The target is a DUF1653 domain-containing protein, shown here as a sequence that may be one domain of it. The binding site spans strands, neighboring loops and a little helix, mixing aromatic and charged side chains.

Target sequence: MEEIQLGIYRHYKGKEYEVLGVAHHSETLEELVVYRALYKSDDFGENALWVRPLTMFNESVQVEGKAVPRFQFISKR

Starting antibody Fv: VH: EVKLLESGGGLVQPGGSLKLSCAASGFTVEYSIMNWVRQAPGKGLEWIGEIIAVRGKKNYTPSLKDKFIISRDNAKNTLYLQMIKVRSEDTALYYCVRTLDEQVPGFSWGQGTLVTVSA VL: QAVVTQESALTTSPGETVTLTCRSSTGAVTMSNGANWVQEKPDHLFTGLIGGTFYRHPGVPARFSGSLIGDKAALTITGAQTEDEAIYFCALDYGVHWVFGGGTKLTVL

Backbone model:
Amino acid sequence: MEEIQLGIYRHYKGKEYEVLGVAHHSETLEELVVYRALYKSDDFGENALWVRPLTMFNESVQVEGKAVPRFQFISKR
Amino acid sequence: EVKLLESGGGLVQPGGSLKLSCAASGFTVEYSIMNWVRQAPGKGLEWIGEIIAVRGKKNYTPSLKDKFIISRDNAKNTLYLQMIKVRSEDTALYYCVRTLDEQVPGFSWGQGTLVTVSA
Amino acid sequence: QAVVTQESALTTSPGETVTLTCRSSTGAVTMSNGANWVQEKPDHLFTGLIGGTFYRHPGVPARFSGSLIGDKAALTITGAQTEDEAIYFCALDYGVHWVFGGGTKLTVL
């Protein structure tokens, strides 16, 4: 079971989010990270809520030959 | 209304340099992911690179890394593409492209500016 | 390096359903690849259709939909129209760079 630290994260493309918790998909039981954008999106509004499978949230991406987190923990609230 | 207007294309000799501009309106360039994409005559699309929001880190197609420099002027809300030591294969339409959101990356396209590399 | 492969050409008729596919040389296409679909019309007019695999851009007709089918991304046009005759490109995100496919020329007869 993967755990996630609640608080502020930075996406590797630069924007920041607040992780609010982990939810379960009601039919599949898949764990989904619930997080809130800390920015206004012209397309999705201010502070839009997002969900992403826990495994995808915790993925690394290759940046100039180095693995970096897709979402980097920055701070608690 | 989002608008992207490229300019600065034209005729350039092999080995020369050229700086393309993309004037943006309807959104803030500094807080957006901005991209350059090109299409050579009779060819498909090639993603050149991006400059990411706020911190401005640049990512390029690996084979193109030393040929192009992406930059922006946040005060002018403008994206730039500096072309270095151009070759004939760099002849293409060059497009300014905005990524909608990093969570759902969709593309909004400019009209393109033509660069012709000819002796 | 990753190669993104599309059908070179497809032919359909008005009212038919047609599906274009987008394959990655590195393995199955997933949600992490953020598949994008872009329409090219004469002369070199590009319009974004689908982003993030499923997201239809505002103003794009509802007949266009994005999906994952097997190990590929797909663009489906349900009830093709003559104005849908165009070249369609997909793009896949590989972390720090995007790769475009070669494009599919769709003919609507």
């Amino acid at each position: 079971m993967e755990e996630i630290q609640l608080g502020i994260y930075r996406h590797y493309k630069g924007k920041e989010y607040e992780v609010l918790g982990v939810a379960h998909h009601s039919e599949t039981l898949e764990e989904l990270v619930v997080y809130r954008a800390l920015y206004k999106s012209d397309d999705f509004g201010e502070n839009a809520l997002w969900v992403r499978p826990l495994t995808m949230f915790n993925e690394s991406v290759q940046v100039e030959g180095k693995a970096v987190p897709r979402f980097q923990f920055i701070s608690k609230r | 209304e989002v608008k992207l207007l490229e300019s600065g294309g034209g005729l350039v000799q092999p080995g020369g340099s050229l700086k393309l501009s993309c004037a943006a309106s309807g959104f803030t360039v500094e807080y957006s992911i901005m991209n350059w994409v090109r299409q050579a005559p009779g060819k498909g699309l090639e993603w050149i690179g991006e400059i990411i929001a706020v911190r401005g880190k640049k990512n390029y197609t690996p084979s193109l890394k030393d040929k192009f420099i992406i930059s922006r002027d946040n005060a002018k809300n403008t994206l730039y593409l500096q072309m270095i030591k151009v070759r004939s294969e760099d002849t293409a339409l060059y497009y300014c492209v905005r990524t909608l959101d990093e969570q759902v990356p969709g593309f909004s396209w400019g009209q393109g500016t033509l660069v012709t590399v000819s002796a | 390096q990753a190669v993104v492969t599309q059908e070179s050409a497809l032919t359909t008729s008005p009212g038919e359903t047609v599906t274009l596919t987008c394959r990655s040389s590195t393995g199955a296409v997933t949600m992490s690849n953020g598949a994008n679909w872009v329409q090219e019309k004469p002369d070199h007019l590009f319009t974004g259709l689908i982003g993030g695999t499923f997201y239809r851009h505002p103003g794009v007709p509802a007949r266009f939909s994005g999906s994952l089918i097997g190990d590929k991304a797909a663009l489906t046009i349900t009830g093709a129209q003559t104005e849908d005759e165009a070249i369609y490109f997909c793009a896949l995100d590989y972390g720090v760079h995007w790769v475009f496919g070669g494009g599919t020329k769709l003919t609507v007869l």

HC and LC mark the binder's heavy and light chains, and unlabeled residues are the target's. Numbering is sequential along each chain. All structures and outcomes are computed predictions, not laboratory measurements. Each variant is built on and compared with the incumbent, the best design so far.

HC Phe27Lys with LC Trp98Asp scores level with the starting design. In CDR-H1, phenylalanine only grazes Asp42, whereas lysine rests against it and forms a salt bridge with Asp43. LC position 98 makes no lasting contact either way. HC Glu102 loses its hydrogen bond to the Lys15 backbone, possibly offsetting the gain.

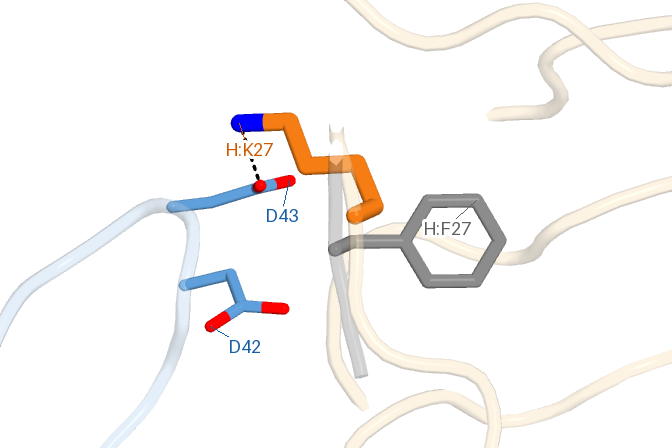
HC Phe27Lys near Asp42 and Asp43, with the old binder overlaid on the new pose, the old side chain gray, the new one orange and target residues blue. Dashes in these pictures mark polar contacts in a single prediction; the discussion ignores those that don't recur across predictions.

HC Phe27Leu also leaves the predicted stability essentially unchanged. Leucine, like phenylalanine, merely brushes Asp42, suggesting that this position contributes little.

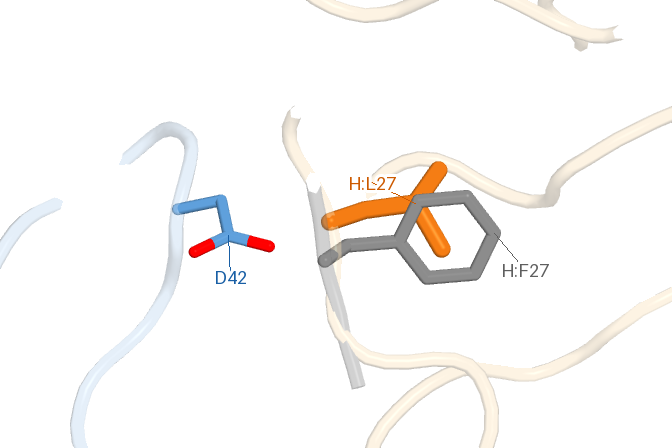
HC Phe27Leu beside Asp42.

HC Lys57Trp with HC Val104Glu is predicted to destabilize the complex. No reliable binding arrangement emerges, so the new contacts are unknown. HC Lys57 in CDR-H2 has no persistent contact, but HC Val104 in CDR-H3 lies against Trp50. A carboxylate may suit that aromatic surface poorly, although neither substitution is isolated.

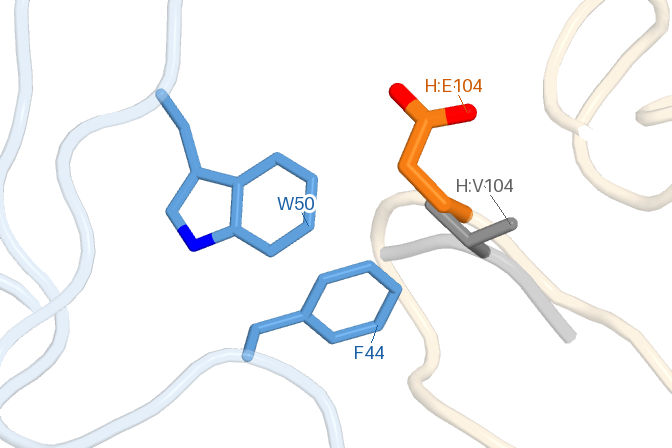
HC Val104Glu with Phe44 and Trp50.

LC Asp93Trp scores about the same as the incumbent. The CDR-L3 aspartate only skims Tyr12 and Lys13, while tryptophan hydrogen-bonds to the former and leans on the latter. These added contacts bring no evident benefit.

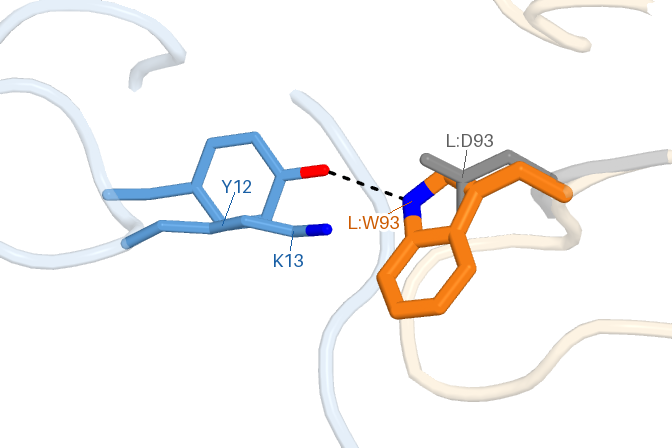
LC Asp93Trp beside Tyr12 and Lys13.

With HC Lys57Tyr and HC Arg98Ser, the Fv is predicted to bind worse, and its placement is uncertain. Serine cannot reproduce the salt bridge from HC Arg98 in CDR-H3 to Asp43, a plausible cause. However, both variants that replace HC Lys57 with an aromatic residue score lower, so that change may also matter.

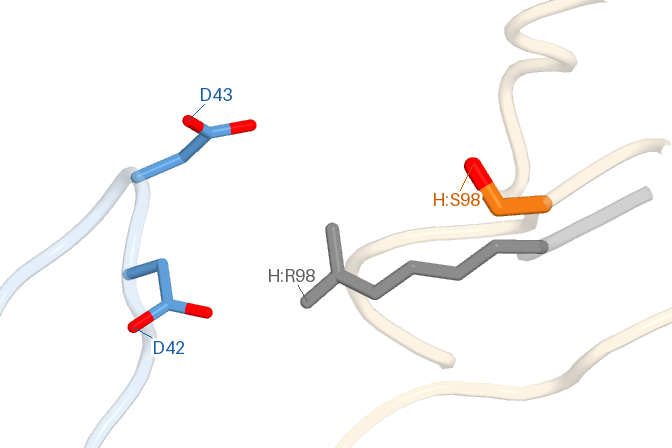
HC Arg98Ser near Asp42 and Asp43.

HC Tyr31Asp is predicted to stabilize the complex and becomes the incumbent. Both residues hydrogen-bond to Lys15 through their CDR-H1 backbone, so the contacts do not explain the gain. A negative charge near that lysine may help in this setting.

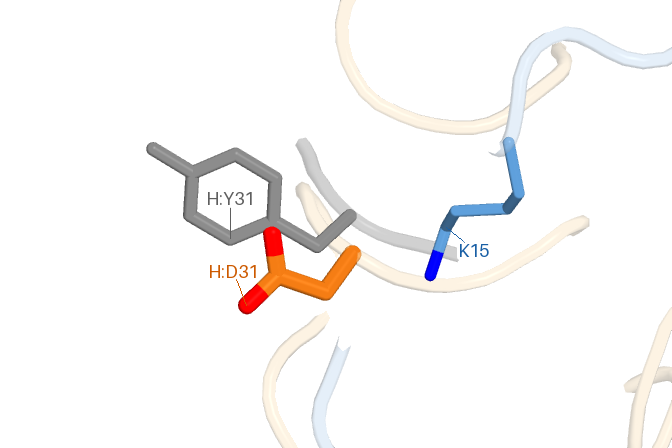
HC Tyr31Asp beside Lys15.

HC Glu102Pro with HC Gln103Glu scores below the new incumbent. Proline still touches His11 and Lys15 but lacks the glutamate's hydrogen bonds and its contacts with Lys13 and Tyr17. HC Glu103 keeps the glutamine's contacts with Tyr17, Tyr35 and Trp50 and turns its Arg52 hydrogen bond into a salt bridge. CDR-H2 gains contacts with Lys13 and Lys15, but HC Arg98 and HC Leu100 release Asp43, and LC Met31 leaves Met56. Proline's rigidity or a charge among aromatic rings may shift the fit.

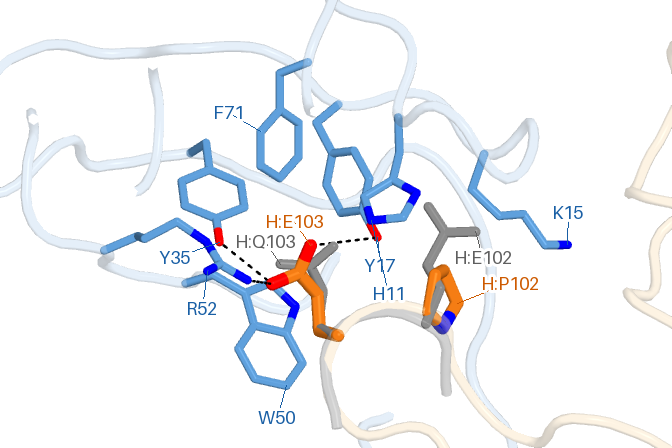
HC Glu102Pro and HC Gln103Glu among His11, Lys15, Tyr17, Tyr35, Trp50 and Arg52.

The combination of HC Glu50Tyr and HC Leu100Val is predicted to bind worse. In CDR-H2, tyrosine trades the glutamate's salt bridge to Lys13 for simple packing, and LC Asp93 pairs with that lysine instead. Valine preserves the leucine's contact with Asp43, but the HC Arg98 salt bridge disappears. Losing the original charge pairs probably outweighs the replacement.

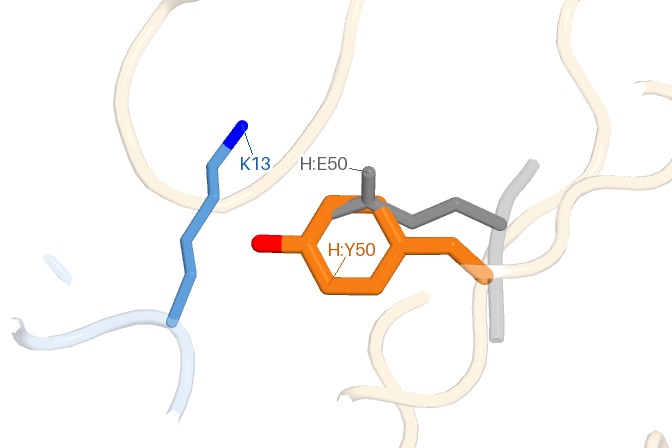
HC Glu50Tyr beside Lys13.

HC Asp101Glu with HC Gln103His is predicted to destabilize the complex. The longer acid keeps hydrogen bonds to Tyr39 and Ser41 and reaches Trp50, but approaches the like-charged Asp43. Histidine retains the aromatic packing and bonds to Tyr35, Tyr39 and, through its backbone, Arg52, but no longer to Tyr17. HC Glu102 also loses its His11 hydrogen bond and Tyr17 packing. Repulsion and altered CDR-H3 geometry may both contribute.

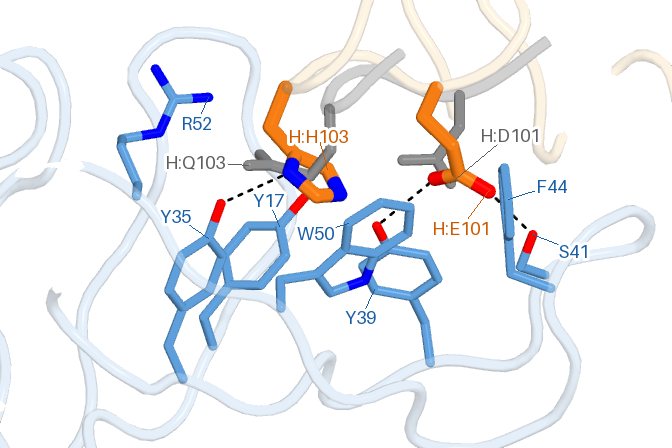
HC Asp101Glu and HC Gln103His among Tyr17, Tyr35, Tyr39, Ser41, Phe44, Trp50 and Arg52.

HC Ser32Tyr with HC Ala53Pro scores above the incumbent and replaces it. The CDR-H1 serine has no stable contact, whereas tyrosine reaches Asp42 and hydrogen-bonds to its backbone and side chain. In CDR-H2, proline settles against Lys15, which alanine only grazes. Further hydrogen bonds link HC Glu102 to the Gly14 backbone and LC Tyr55 to Asp43. Either substitution may help by filling a gap.

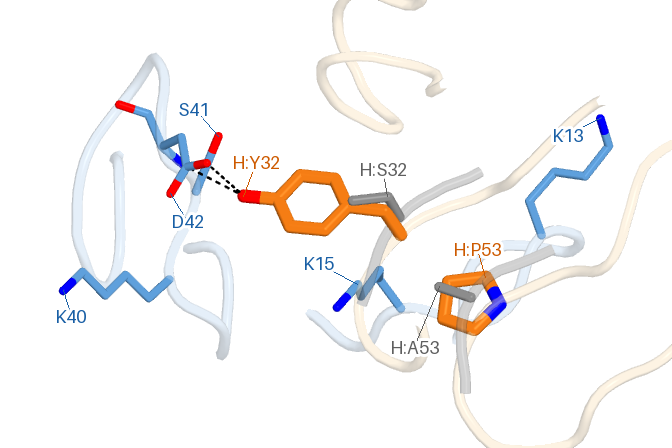
HC Ser32Tyr and HC Ala53Pro near Lys13, Lys15, Lys40, Ser41 and Asp42.

HC Leu100Glu with LC Gly95Met is predicted to bind far worse. Glutamate loses the leucine's contact with Asp43, plausibly through repulsion. The CDR-L3 methionine reaches Tyr12, Val61, Val68 and Arg70 and keeps the glycine's backbone hydrogen bond to Lys13, but not that to Tyr12. The light chain gains other hydrogen bonds, while HC Tyr32 and HC Glu102 lose theirs to the Asp42 and Gly14 backbones. The added bulk may displace the Fv.

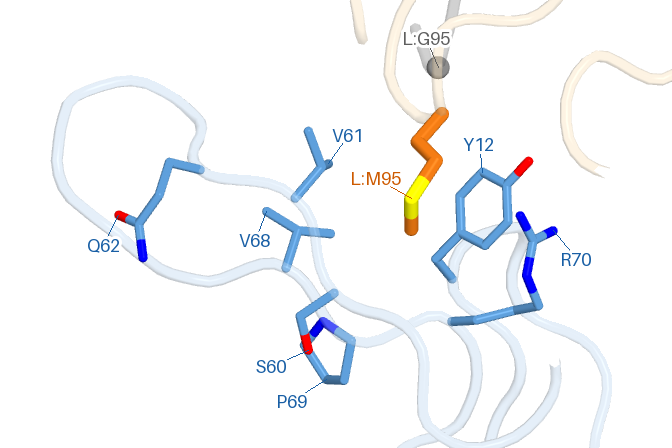
LC Gly95Met near Tyr12, Val61, Val68 and Arg70.

HC Glu102Ile with LC Gly34Tyr is predicted to stabilize the complex, and both are carried forward. Isoleucine gives up the glutamate's hydrogen bonds but still lies against His11, Lys13 and Lys15, whose long hydrocarbon stems can accommodate a nonpolar neighbor. In CDR-L1, tyrosine adds a hydrogen bond to Arg52 where glycine has no regular contact. The glutamate's bonds thus appear dispensable here, although credit cannot be divided.

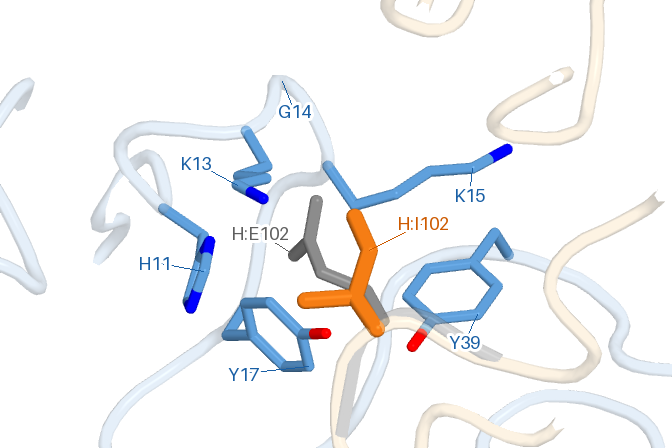
HC Glu102Ile among His11, Lys13, Gly14, Lys15, Tyr17 and Tyr39.

HC Ile102Met with LC Asp93Asn scores below this incumbent. Methionine meets the same residues as isoleucine, and asparagine remains marginal to Tyr12 and Lys13. LC Tyr34 gains a hydrogen bond to Arg70, while LC Gly95 loses its backbone bond to Lys13. The contacts give no clear cause, though greater flexibility or lost charge near Lys13 could contribute.

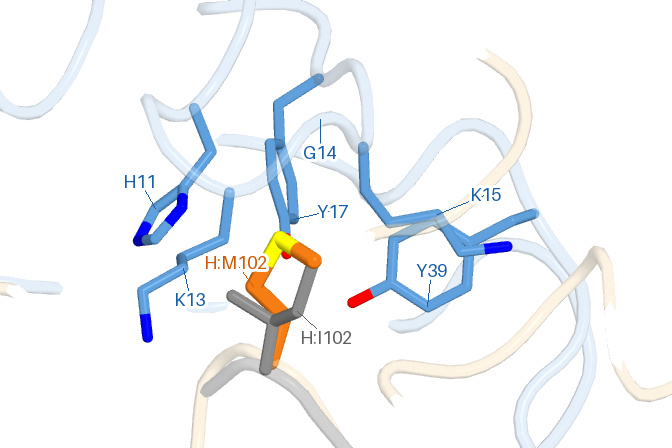
HC Ile102Met among His11, Lys13, Gly14, Lys15, Tyr17 and Tyr39.

HC Asp31Tyr with HC Ile52Leu makes little predicted difference, and the incumbent stays. The backbone bond to Lys15 persists, and the CDR-H2 leucine sits against Lys13 as isoleucine does. The aspartate's earlier advantage may depend on context or be offset by the leucine.

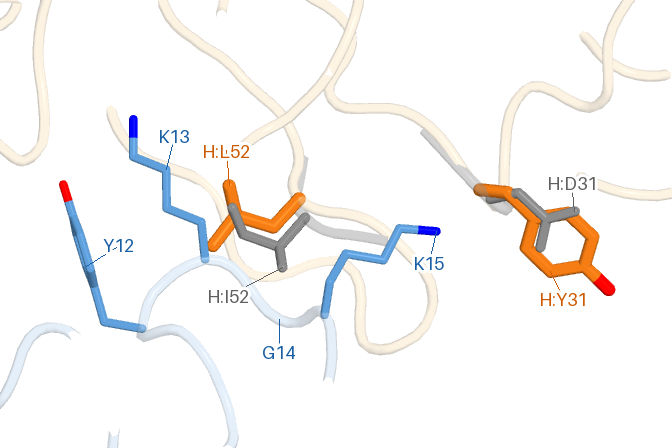
HC Asp31Tyr and HC Ile52Leu near Tyr12, Lys13, Gly14 and Lys15.

HC Asp101Arg with LC Ser32His is predicted to destabilize the complex severely, leaving no dependable model of the interface. In the incumbent, the aspartate hydrogen-bonds to Tyr39 and Ser41, and the CDR-L1 serine to Glu59. Larger replacements may not fit these polar sites, and arginine also reverses the charge.

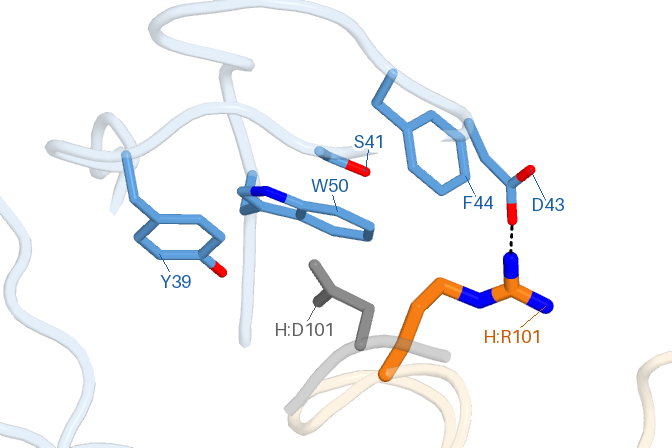
HC Asp101Arg near Tyr39, Ser41, Asp43, Phe44 and Trp50.

With HC Asp101Leu and LC Tyr34Phe, predicted binding is worse. Leucine contacts Phe44 and Trp50 but cannot hydrogen-bond to Tyr39 or Ser41. Phenylalanine touches Arg52, Met56 and Arg70 but lacks the hydroxyl that bonds to Arg52. HC Val104 loses Phe44 and Trp50, and HC Gln103 loses its Tyr17 bond while gaining a backbone bond to Arg52. Nonpolar contact apparently does not compensate.

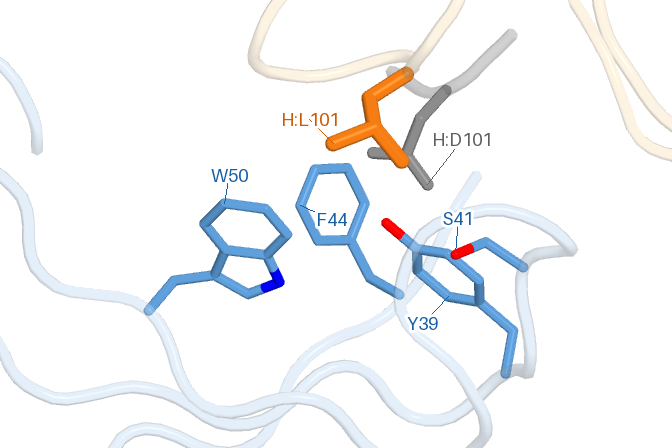
HC Asp101Leu among Tyr39, Ser41, Phe44 and Trp50.

The best design carries HC Tyr31Asp, HC Ser32Tyr, HC Ala53Pro, HC Glu102Ile and LC Gly34Tyr. It scores far above the start, with a confidently predicted interface.

Final sequence: VH: EVKLLESGGGLVQPGGSLKLSCAASGFTVEDYIMNWVRQAPGKGLEWIGEIIPVRGKKNYTPSLKDKFIISRDNAKNTLYLQMIKVRSEDTALYYCVRTLDIQVPGFSWGQGTLVTVSA VL: QAVVTQESALTTSPGETVTLTCRSSTGAVTMSNYANWVQEKPDHLFTGLIGGTFYRHPGVPARFSGSLIGDKAALTITGAQTEDEAIYFCALDYGVHWVFGGGTKLTVL

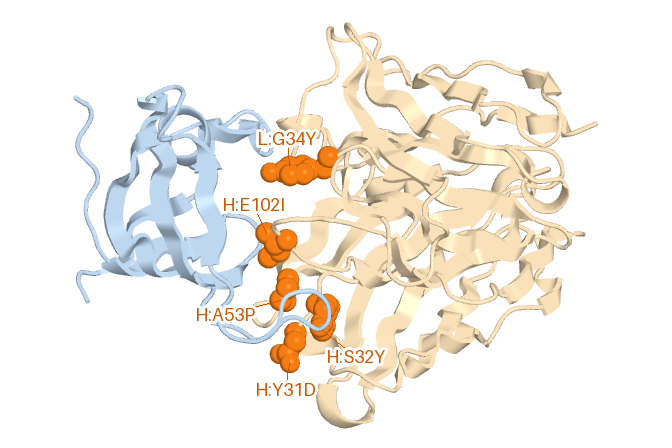
The final complex, with the target pale blue, the binder pale orange and side chains that differ from the start as orange spheres.

The predictions favor an interface centered on CDR-H3, although paired substitutions leave most individual preferences inferred. HC Asp101 offers a short acid to Tyr39 and Ser41, and HC Gln103 a neutral amide to Tyr17, Tyr35 and Arg52. Nonpolar side chains suit HC Leu100 beside Asp43, HC Ile102 between His11, Lys13 and Lys15, and HC Val104 against Phe44 and Trp50.

Around this core, the predictions favor charge pairs from HC Glu50 to Lys13 and from HC Arg98 to Asp42 or Asp43. HC Tyr32 and LC Tyr34 supply the reach to hydrogen-bond with Asp42 and Arg52, while HC Pro53 and, less certainly, HC Asp31 suit the Lys15 region. The changes to avoid appear to be acids at HC positions 100, 103 and 104, replacement of HC Asp101 or either charge-pair residue, aromatics at HC position 57, and bulk at LC Gly95 or LC Ser32. Extra contacts at HC position 27 and LC position 93 bring no predicted gain.